Nanobody variants against a bacterial nucleotidyl transferase domain protein

The target is a bacterial protein containing a polymerase nucleotidyl transferase domain. Its binding site spans a hydrophobic helical surface, a neighbouring strand and nearby loops.

Target sequence: MTNKEEILFYLRQFKKEKKERYSILRVGVFGSVARDDMTAESDIDVVVELGKADLFYLIGIKQELEEALHRKVDIIRYRNNMNAFLKQRIDKEAVYV

Starting nanobody (VHH) sequence: EVQLVESGGGLVQPGGSLTLSCAASGFTVSDAGMAWYRQAPGKKRELVAGIEIDGSTTYDDSVKGRFTISRDNAKNSVYLQMNSLRAEDTAVYYCARGEQRRRNAEIDVWGQGTLVTVSS

This is the structural model for those sequences.
């Protein structure tokens, strides 16, 4: 069973290994994973900040995380001008590695 | 109907070159993010190169300096110029269109693929 600690551990390793490949500045989780209330069926909400904004980097990160964690990953690129409610939620909840 | 049709694959010796073509129909290539992916036997499909709407390009480190993605709006096509080919470049190469929504960053159209074999 994949839990918050296992997800964070993998994200730490992923960031270390793939930082340059995907231009990752920060990566973290929010939503049910960050709140410790995920179920076996919960999607994993991932937030990233990228040094180079690139659609195919986002897609690549999502795909690698889904493969490794065997769960659907919703990936959001953090931006100051993003949806205000989502930004507030991420700013409040996100656990970055 | 949206379609991507790849061509130009084949057998080539190490150090050789190939140009892959991707003809798009049902949309204008300059209005979308376009990419080449490849899948080697026993491996996952991986990004090789991408070109965004604004023309900016991205390359996997393993192909940087050897491969070039480009597009030709008059022919509604995307190309991958592959130089200095190596055995590890052997794969089925796929043309792809990227789509981004608020929470969905995905490939929404794939071509059927074209096989590139690099062998002595």
């Amino acid at each position: 069973m994949t839990n918050k600690e296992e997800i964070l551990f993998y994200l730490r390793q992923f960031k270390k290994e793939k930082k340059e490949r995907y231009s990752i500045l920060r990566v973290g989780v929010f939503g049910s994973v960050a709140r410790d209330d995920m179920t076996a069926e919960s999607d994993i909400d991932v937030v990233v900040e990228l040094g180079k904004a690139d659609l195919f980097y986002l897609i690549g990160i999502k795909q690698e995380l889904e493969e490794a964690l065997h769960r659907k990953v919703d990936i959001i690129r953090y931006r100051n001008n993003m949806n205000a409610f989502l930004k507030q939620r991420i700013d409040k909840e996100a656990v970055y590695v | 109907e949206v379609q991507l049709v790849e061509s130009g694959g084949g057998l080539v010796q190490p150090g050789g070159s190939l140009t892959l073509s991707c003809a798009a129909s049902g949309f204008t290539v300059s209005d979308a993010g376009m990419a080449w992916y490849r899948q080697a036997p026993g491996k996952k499909r991986e990004l090789v190169a991408g070109i965004e709407i604004d023309g900016s390009t991205t390359y996997d480190d393993s192909v940087k300096g050897r491969f070039t993605i480009s597009r030709d709006n008059a022919k509604n096509s995307v190309y991958l110029q592959m130089n200095s080919l190596r055995a590890e470049d052997t794969a089925v190469y796929y043309c792809a269109r990227g789509e981004q929504r608020r929470r969905n960053a995905e490939i929404d159209v794939w071509g059927q693929g074209t096989l590139v074999t690099v062998s002595s």

All structures and outcomes are computed rather than measured, with a model scoring each interface. Each mutant is built on, and compared with, the best design so far, called the template.

At the start, binder Ala35, Leu47 and Ile107 surround target Phe56, while binder Ala105 and Ile107 rest against target Ile59. CDR2 meets the target between Lys52 and Tyr57, and the binder's framework residues Lys44 and Asp60 form salt bridges with target Glu67 and Arg21, respectively.

G98K/R102K, in CDR3, underperforms badly in silico. In the template, binder Gly98 grazes target Leu55 and Phe56, and binder Arg102 grazes target Ile76 and Asn83. The mutant cannot be placed reliably on the target. A long, charged lysine at position 98 may fit poorly beside hydrophobic side chains.

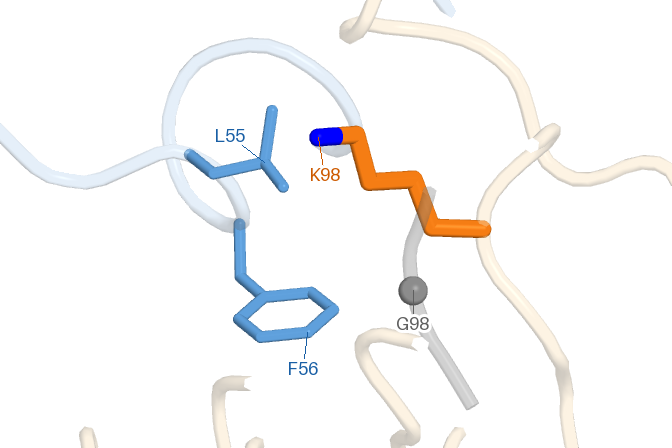
G98K beside target Leu55 and Phe56, with the old side chain gray, the new one orange and target residues blue. Throughout, dashed lines are the polar contacts of just the one model drawn; the text goes by what most predictions agree on, which may be fewer bonds.

R102G/R103H, also in CDR3, is about level by the score, so the template stays. Binder Arg103 pairs with target Asp45 but lies near the like-charged target Arg89. Histidine keeps its contact with target Ile76, adds one with Asp74 and makes a backbone hydrogen bond to Ile75. Binder Gly102 is marginal, and binder Gln100 stops packing against target Leu55. Gains and losses may cancel.

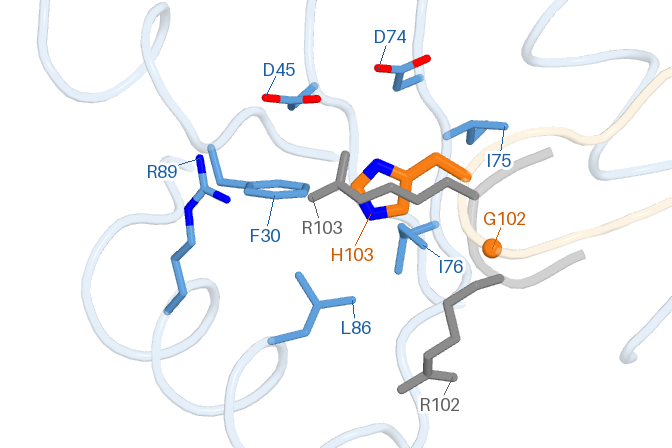
R102G/R103H with target Asp45, Asp74, Ile75, Ile76 and Arg89.

With G98N/E99V in CDR3, predicted binding is far weaker. Both original residues lightly touch target Leu55, and the mutant has no dependable bound structure. Replacing glycine could crowd the interface or reshape the loop, though the valine may also contribute.

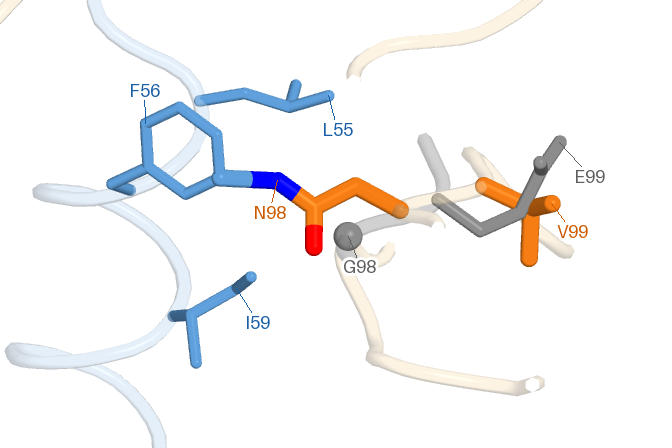
G98N/E99V with target Leu55, Phe56 and Ile59.

M34Y/A105W is far inferior by the score. Binder Met34 in CDR1 only brushes target Phe56, whereas Ala105 in CDR3 sits against target Ile59. No reliable complex emerges, possibly because tryptophan is too large for the alanine's place on the helix.

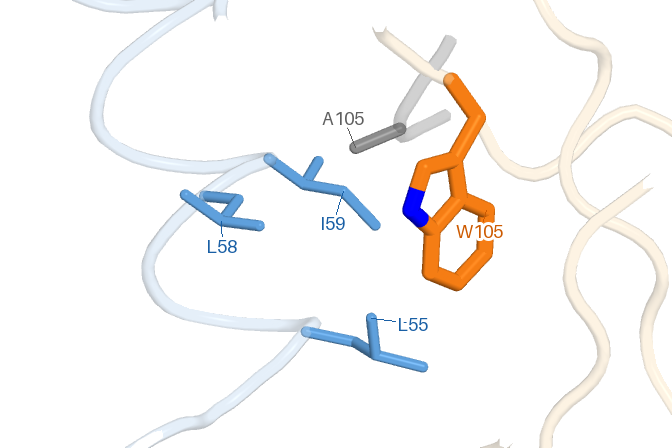
A105W with target Leu55, Leu58 and Ile59.

The CDR3 mutant A105L/E106P underperforms by a wide margin in silico. It replaces the small side chain against target Ile59 and the glutamate paired with target Lys62. Its placement is uncertain, but added bulk, lost charge and proline's restricted backbone are all plausible costs.

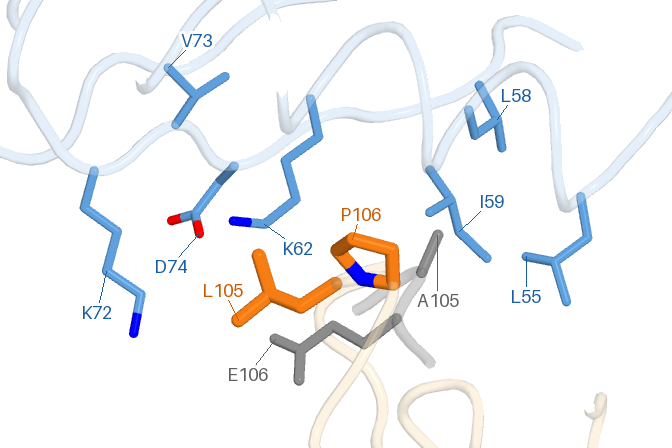
A105L/E106P with target Leu58, Ile59, Lys62 and Asp74.

The CDR3 mutant R101T/R102E outperforms the template in silico. Binder position 101 has no stable target contact before or after, while Glu102 settles against target Asn83, which arginine only grazed. Binder Asn104 gains hydrogen bonds to target Asp74 and the Ile75 backbone, as binder Arg103 leaves target Asp45 and Ile76. Breaking up the run of arginines may let the loop sit better along the strand. Both substitutions are carried forward.

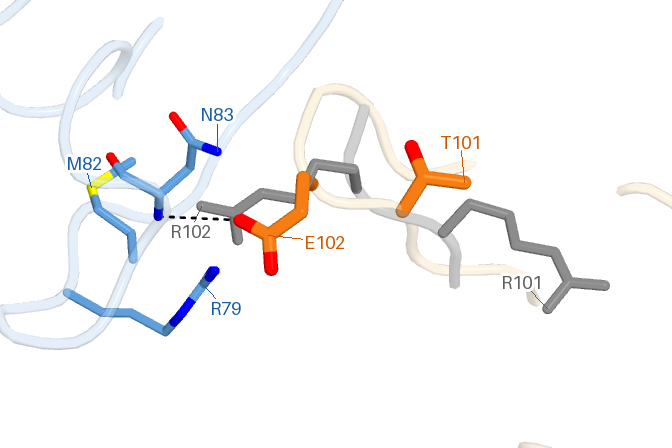
R101T/R102E with target Arg79, Met82 and Asn83.

For T57Q/Q100W, predicted binding is much weaker. Binder Thr57 in CDR2 hydrogen-bonds through its backbone to target Lys52, and Gln100 in CDR3 lies against target Leu55. The mutant has no trustworthy pose, so crowding by tryptophan is only one possible explanation.

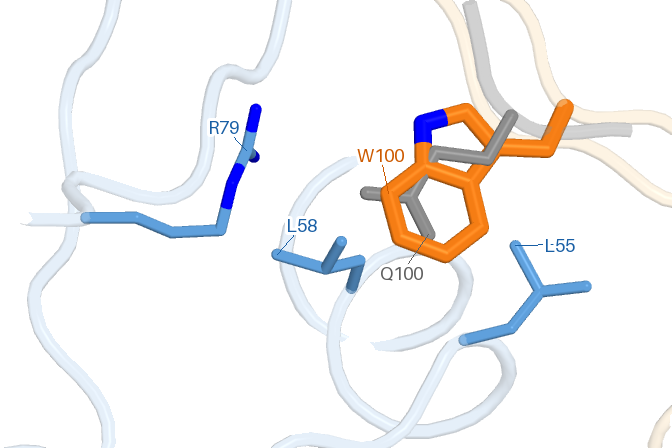
Q100W with target Leu55, Leu58 and Arg79.

E52N/N104T is superior by the score. In CDR2, binder Glu52 sits near the negative target Asp54. Asparagine hydrogen-bonds to that aspartate and keeps the bond to the target's Leu55 backbone, which probably turns a repulsion into an attraction. In CDR3, Thr104 loses the hydrogen bond to target Asp74 but still packs there and bonds to the Ile75 backbone. Binder Arg103 gains a salt bridge to target Asp74 and binder Thr58 a hydrogen bond to target Tyr57, while binder Gln100 loosens from target Leu55. Both substitutions enter the template.

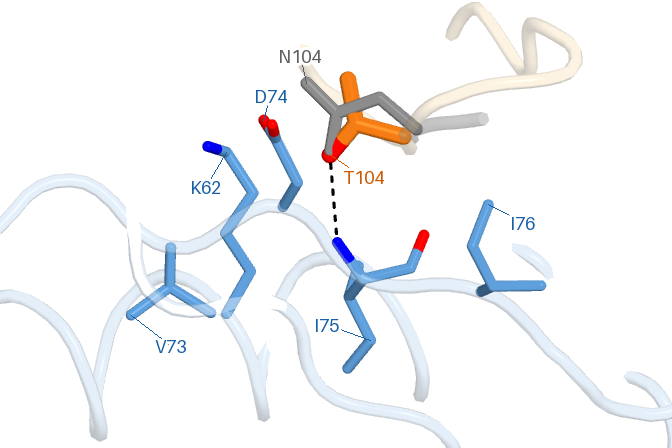
N104T with target Lys62, Asp74, Ile75 and Ile76.

G33R/G98A is markedly inferior by the score. These glycines, in CDR1 and CDR3, skim target Leu55 and Phe56. The arginine now presses on Leu55 and the alanine on Phe56, but binder Asn52 and Thr57 lose their hydrogen bonds to the target. The extra volume appears to displace CDR2.

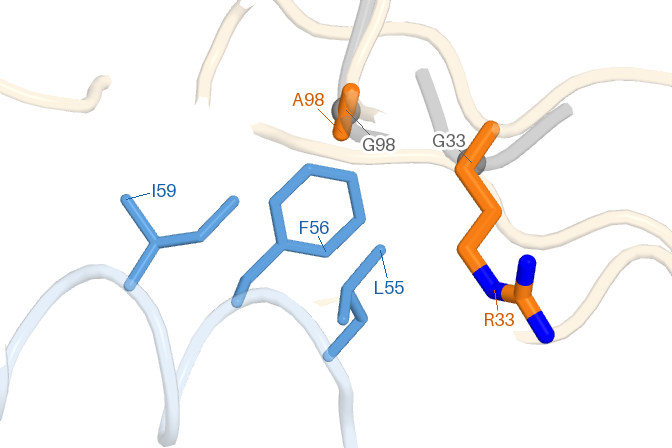
G33R/G98A with target Leu55, Phe56 and Ile59.

E102Y/E106G, in CDR3, gives weaker predicted binding. Local contacts change little: tyrosine still meets target Asn83, and binder position 106 stays at the fringe of target Ile59 and Lys62. Elsewhere, binder Thr58 loses its bond to target Lys52 and its packing against Tyr57, and binder Arg103 its salt bridge with target Asp74, suggesting an indirect cost.

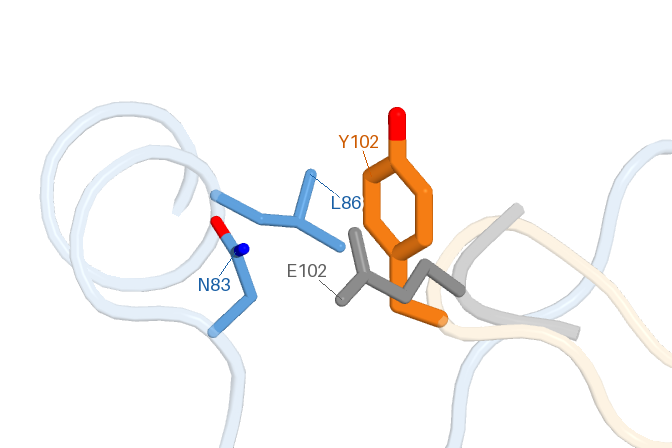
E102Y with target Asn83 and Leu86.

E102G/R103Y, in the same loop, underperforms in silico. Glycine gives up the packing against target Asn83. Tyrosine exchanges arginine's salt bridges with target Asp43 and Asp74 for contact with target Ile76 and Leu86. The hydrophobic gain apparently does not cover these losses.

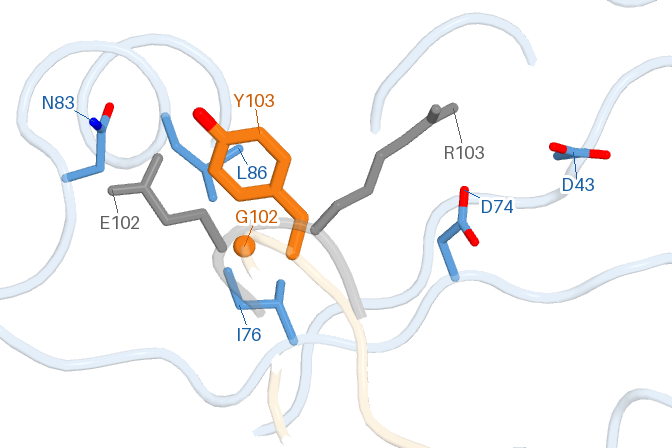
E102G/R103Y with target Asp43, Asp74, Ile76, Asn83 and Leu86.

With G50A/I107Y, predicted binding is far weaker. Binder Ala50 in CDR2 meets target Phe56 more fully than glycine did, and Tyr107 in CDR3 keeps isoleucine's contacts with target Phe56 and Ile59. However, binder Leu47 comes off Phe56, and binder Thr57 and Thr58 lose their bonds to target Lys52. Larger side chains may wedge the surfaces apart.

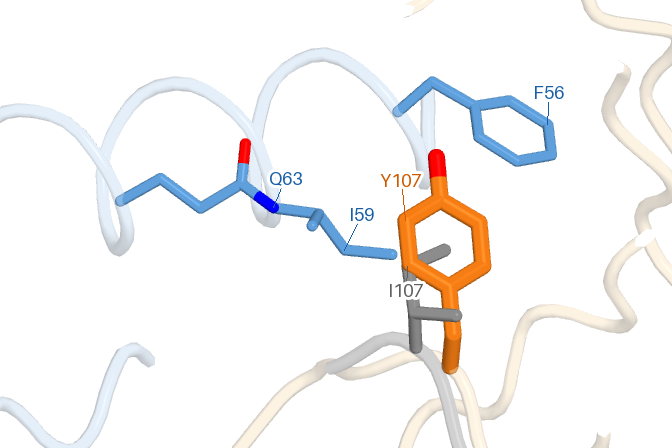
I107Y with target Phe56, Ile59 and Gln63.

G33L/E102Y underperforms heavily in silico. Leucine in CDR1 packs against target Leu55 and Phe56, which glycine merely brushed, while the CDR3 tyrosine loses touch with target Asn83. Binder Tyr37 reaches target Gln63, but binder Asn52 and Thr57 lose the same hydrogen bonds as in G33R/G98A, again suggesting too much bulk at position 33.

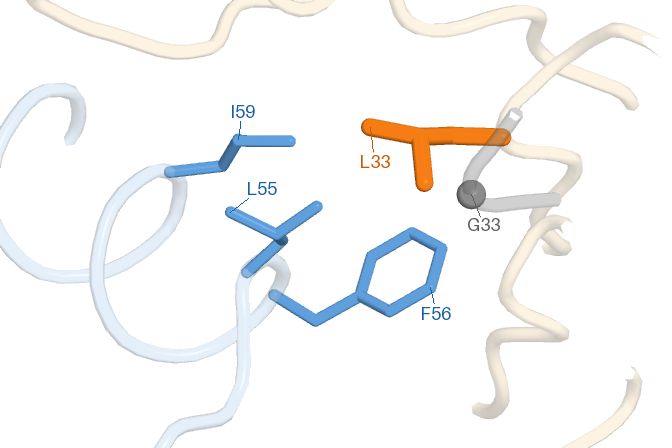
G33L with target Leu55, Phe56 and Ile59.

G50V/Q100Y is far inferior by the score. Both positions go from light to firm contact: the CDR2 valine meets target Phe56, and the CDR3 tyrosine covers target Leu55 and Leu58 and hydrogen-bonds to Arg79. Yet binder Asn52 loses its bond to the target's Leu55 backbone, and binder Thr58 loses contacts with target Asp54 and Tyr57. New packing again seems to come at CDR2's expense.

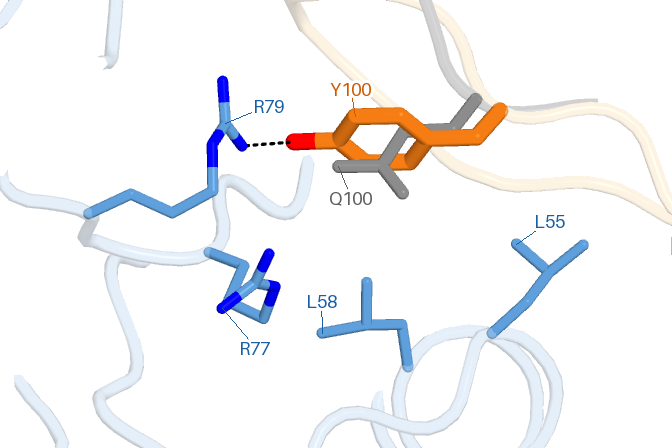
Q100Y with target Leu55, Leu58, Arg77 and Arg79.

G98I/R103L, in CDR3, makes predicted binding much weaker. Isoleucine presses on target Leu55, Phe56 and Ile59, which glycine only skimmed, and leucine trades salt bridges with target Asp43 and Asp74 for packing against Ile76. Binder Thr57 and Thr58 lose hydrogen bonds. Both crowding and lost charge pairing could contribute.

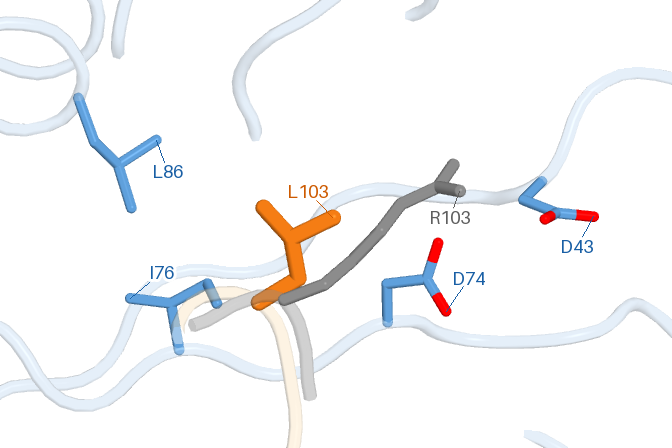
R103L with target Asp43, Asp74, Ile76 and Leu86.

M34A/Q100E makes predicted binding stronger. In CDR3, Gln100 only brushed target Leu55, Leu58 and Arg79, whereas glutamate lies against Leu58 and forms salt bridges with target Arg77 and Arg79. Position 34 in CDR1 stays marginal to target Phe56, and binder Thr58 loses its bond to target Lys52. Charge pairing is the likelier source of the gain, although neither substitution is tested alone. Both are kept.

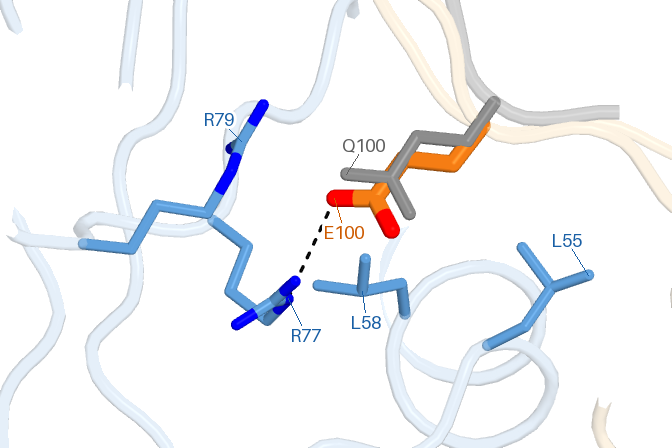
Q100E with target Leu55, Leu58, Arg77 and Arg79.

The best design overall is M34A/E52N/Q100E/R101T/R102E/N104T. It far outperforms the starting nanobody in silico, and its interface is predicted with moderate confidence.

Final sequence: EVQLVESGGGLVQPGGSLTLSCAASGFTVSDAGAAWYRQAPGKKRELVAGINIDGSTTYDDSVKGRFTISRDNAKNSVYLQMNSLRAEDTAVYYCARGEETERTAEIDVWGQGTLVTVSS

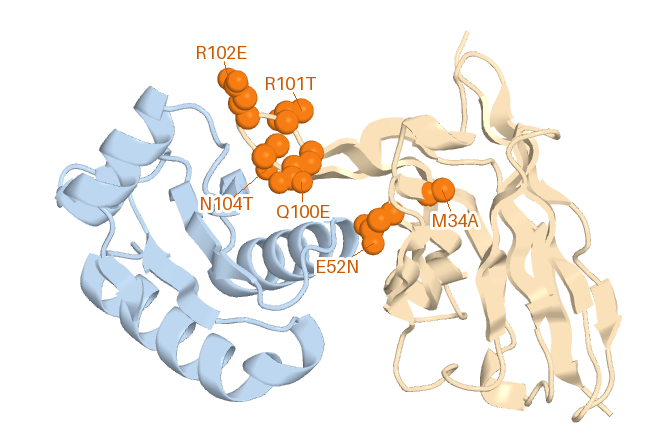
The final complex, with the target pale blue, the binder pale orange and side chains that differ from the start as orange spheres.

Against this target, the predictions favor a compact hydrophobic centre: binder Ala35 and Leu47 on target Phe56, Ala105 on target Leu58, and Ile107 on target Ile59. Around it they favor matched polar groups. These are a neutral hydrogen-bonding side chain at binder position 52 beside target Asp54, an acid at 100 facing target Arg77 and Arg79, and a small polar residue at 104 along target Asp74 and Ile75. Binder Thr57 and Thr58 help seat CDR2, and binder Lys44 and Asp60 supply outlying salt bridges.

The predictions disfavor replacing binder Gly33, Gly50 or Gly98, enlarging Ala105, placing aromatics at 100, or giving up Glu102 once it is present. Substitutions always come in pairs here, so these preferences are inferences. The recurring pattern is that extra packing against target Leu55 and Phe56 fares poorly in silico when it costs CDR2 its hydrogen bonds.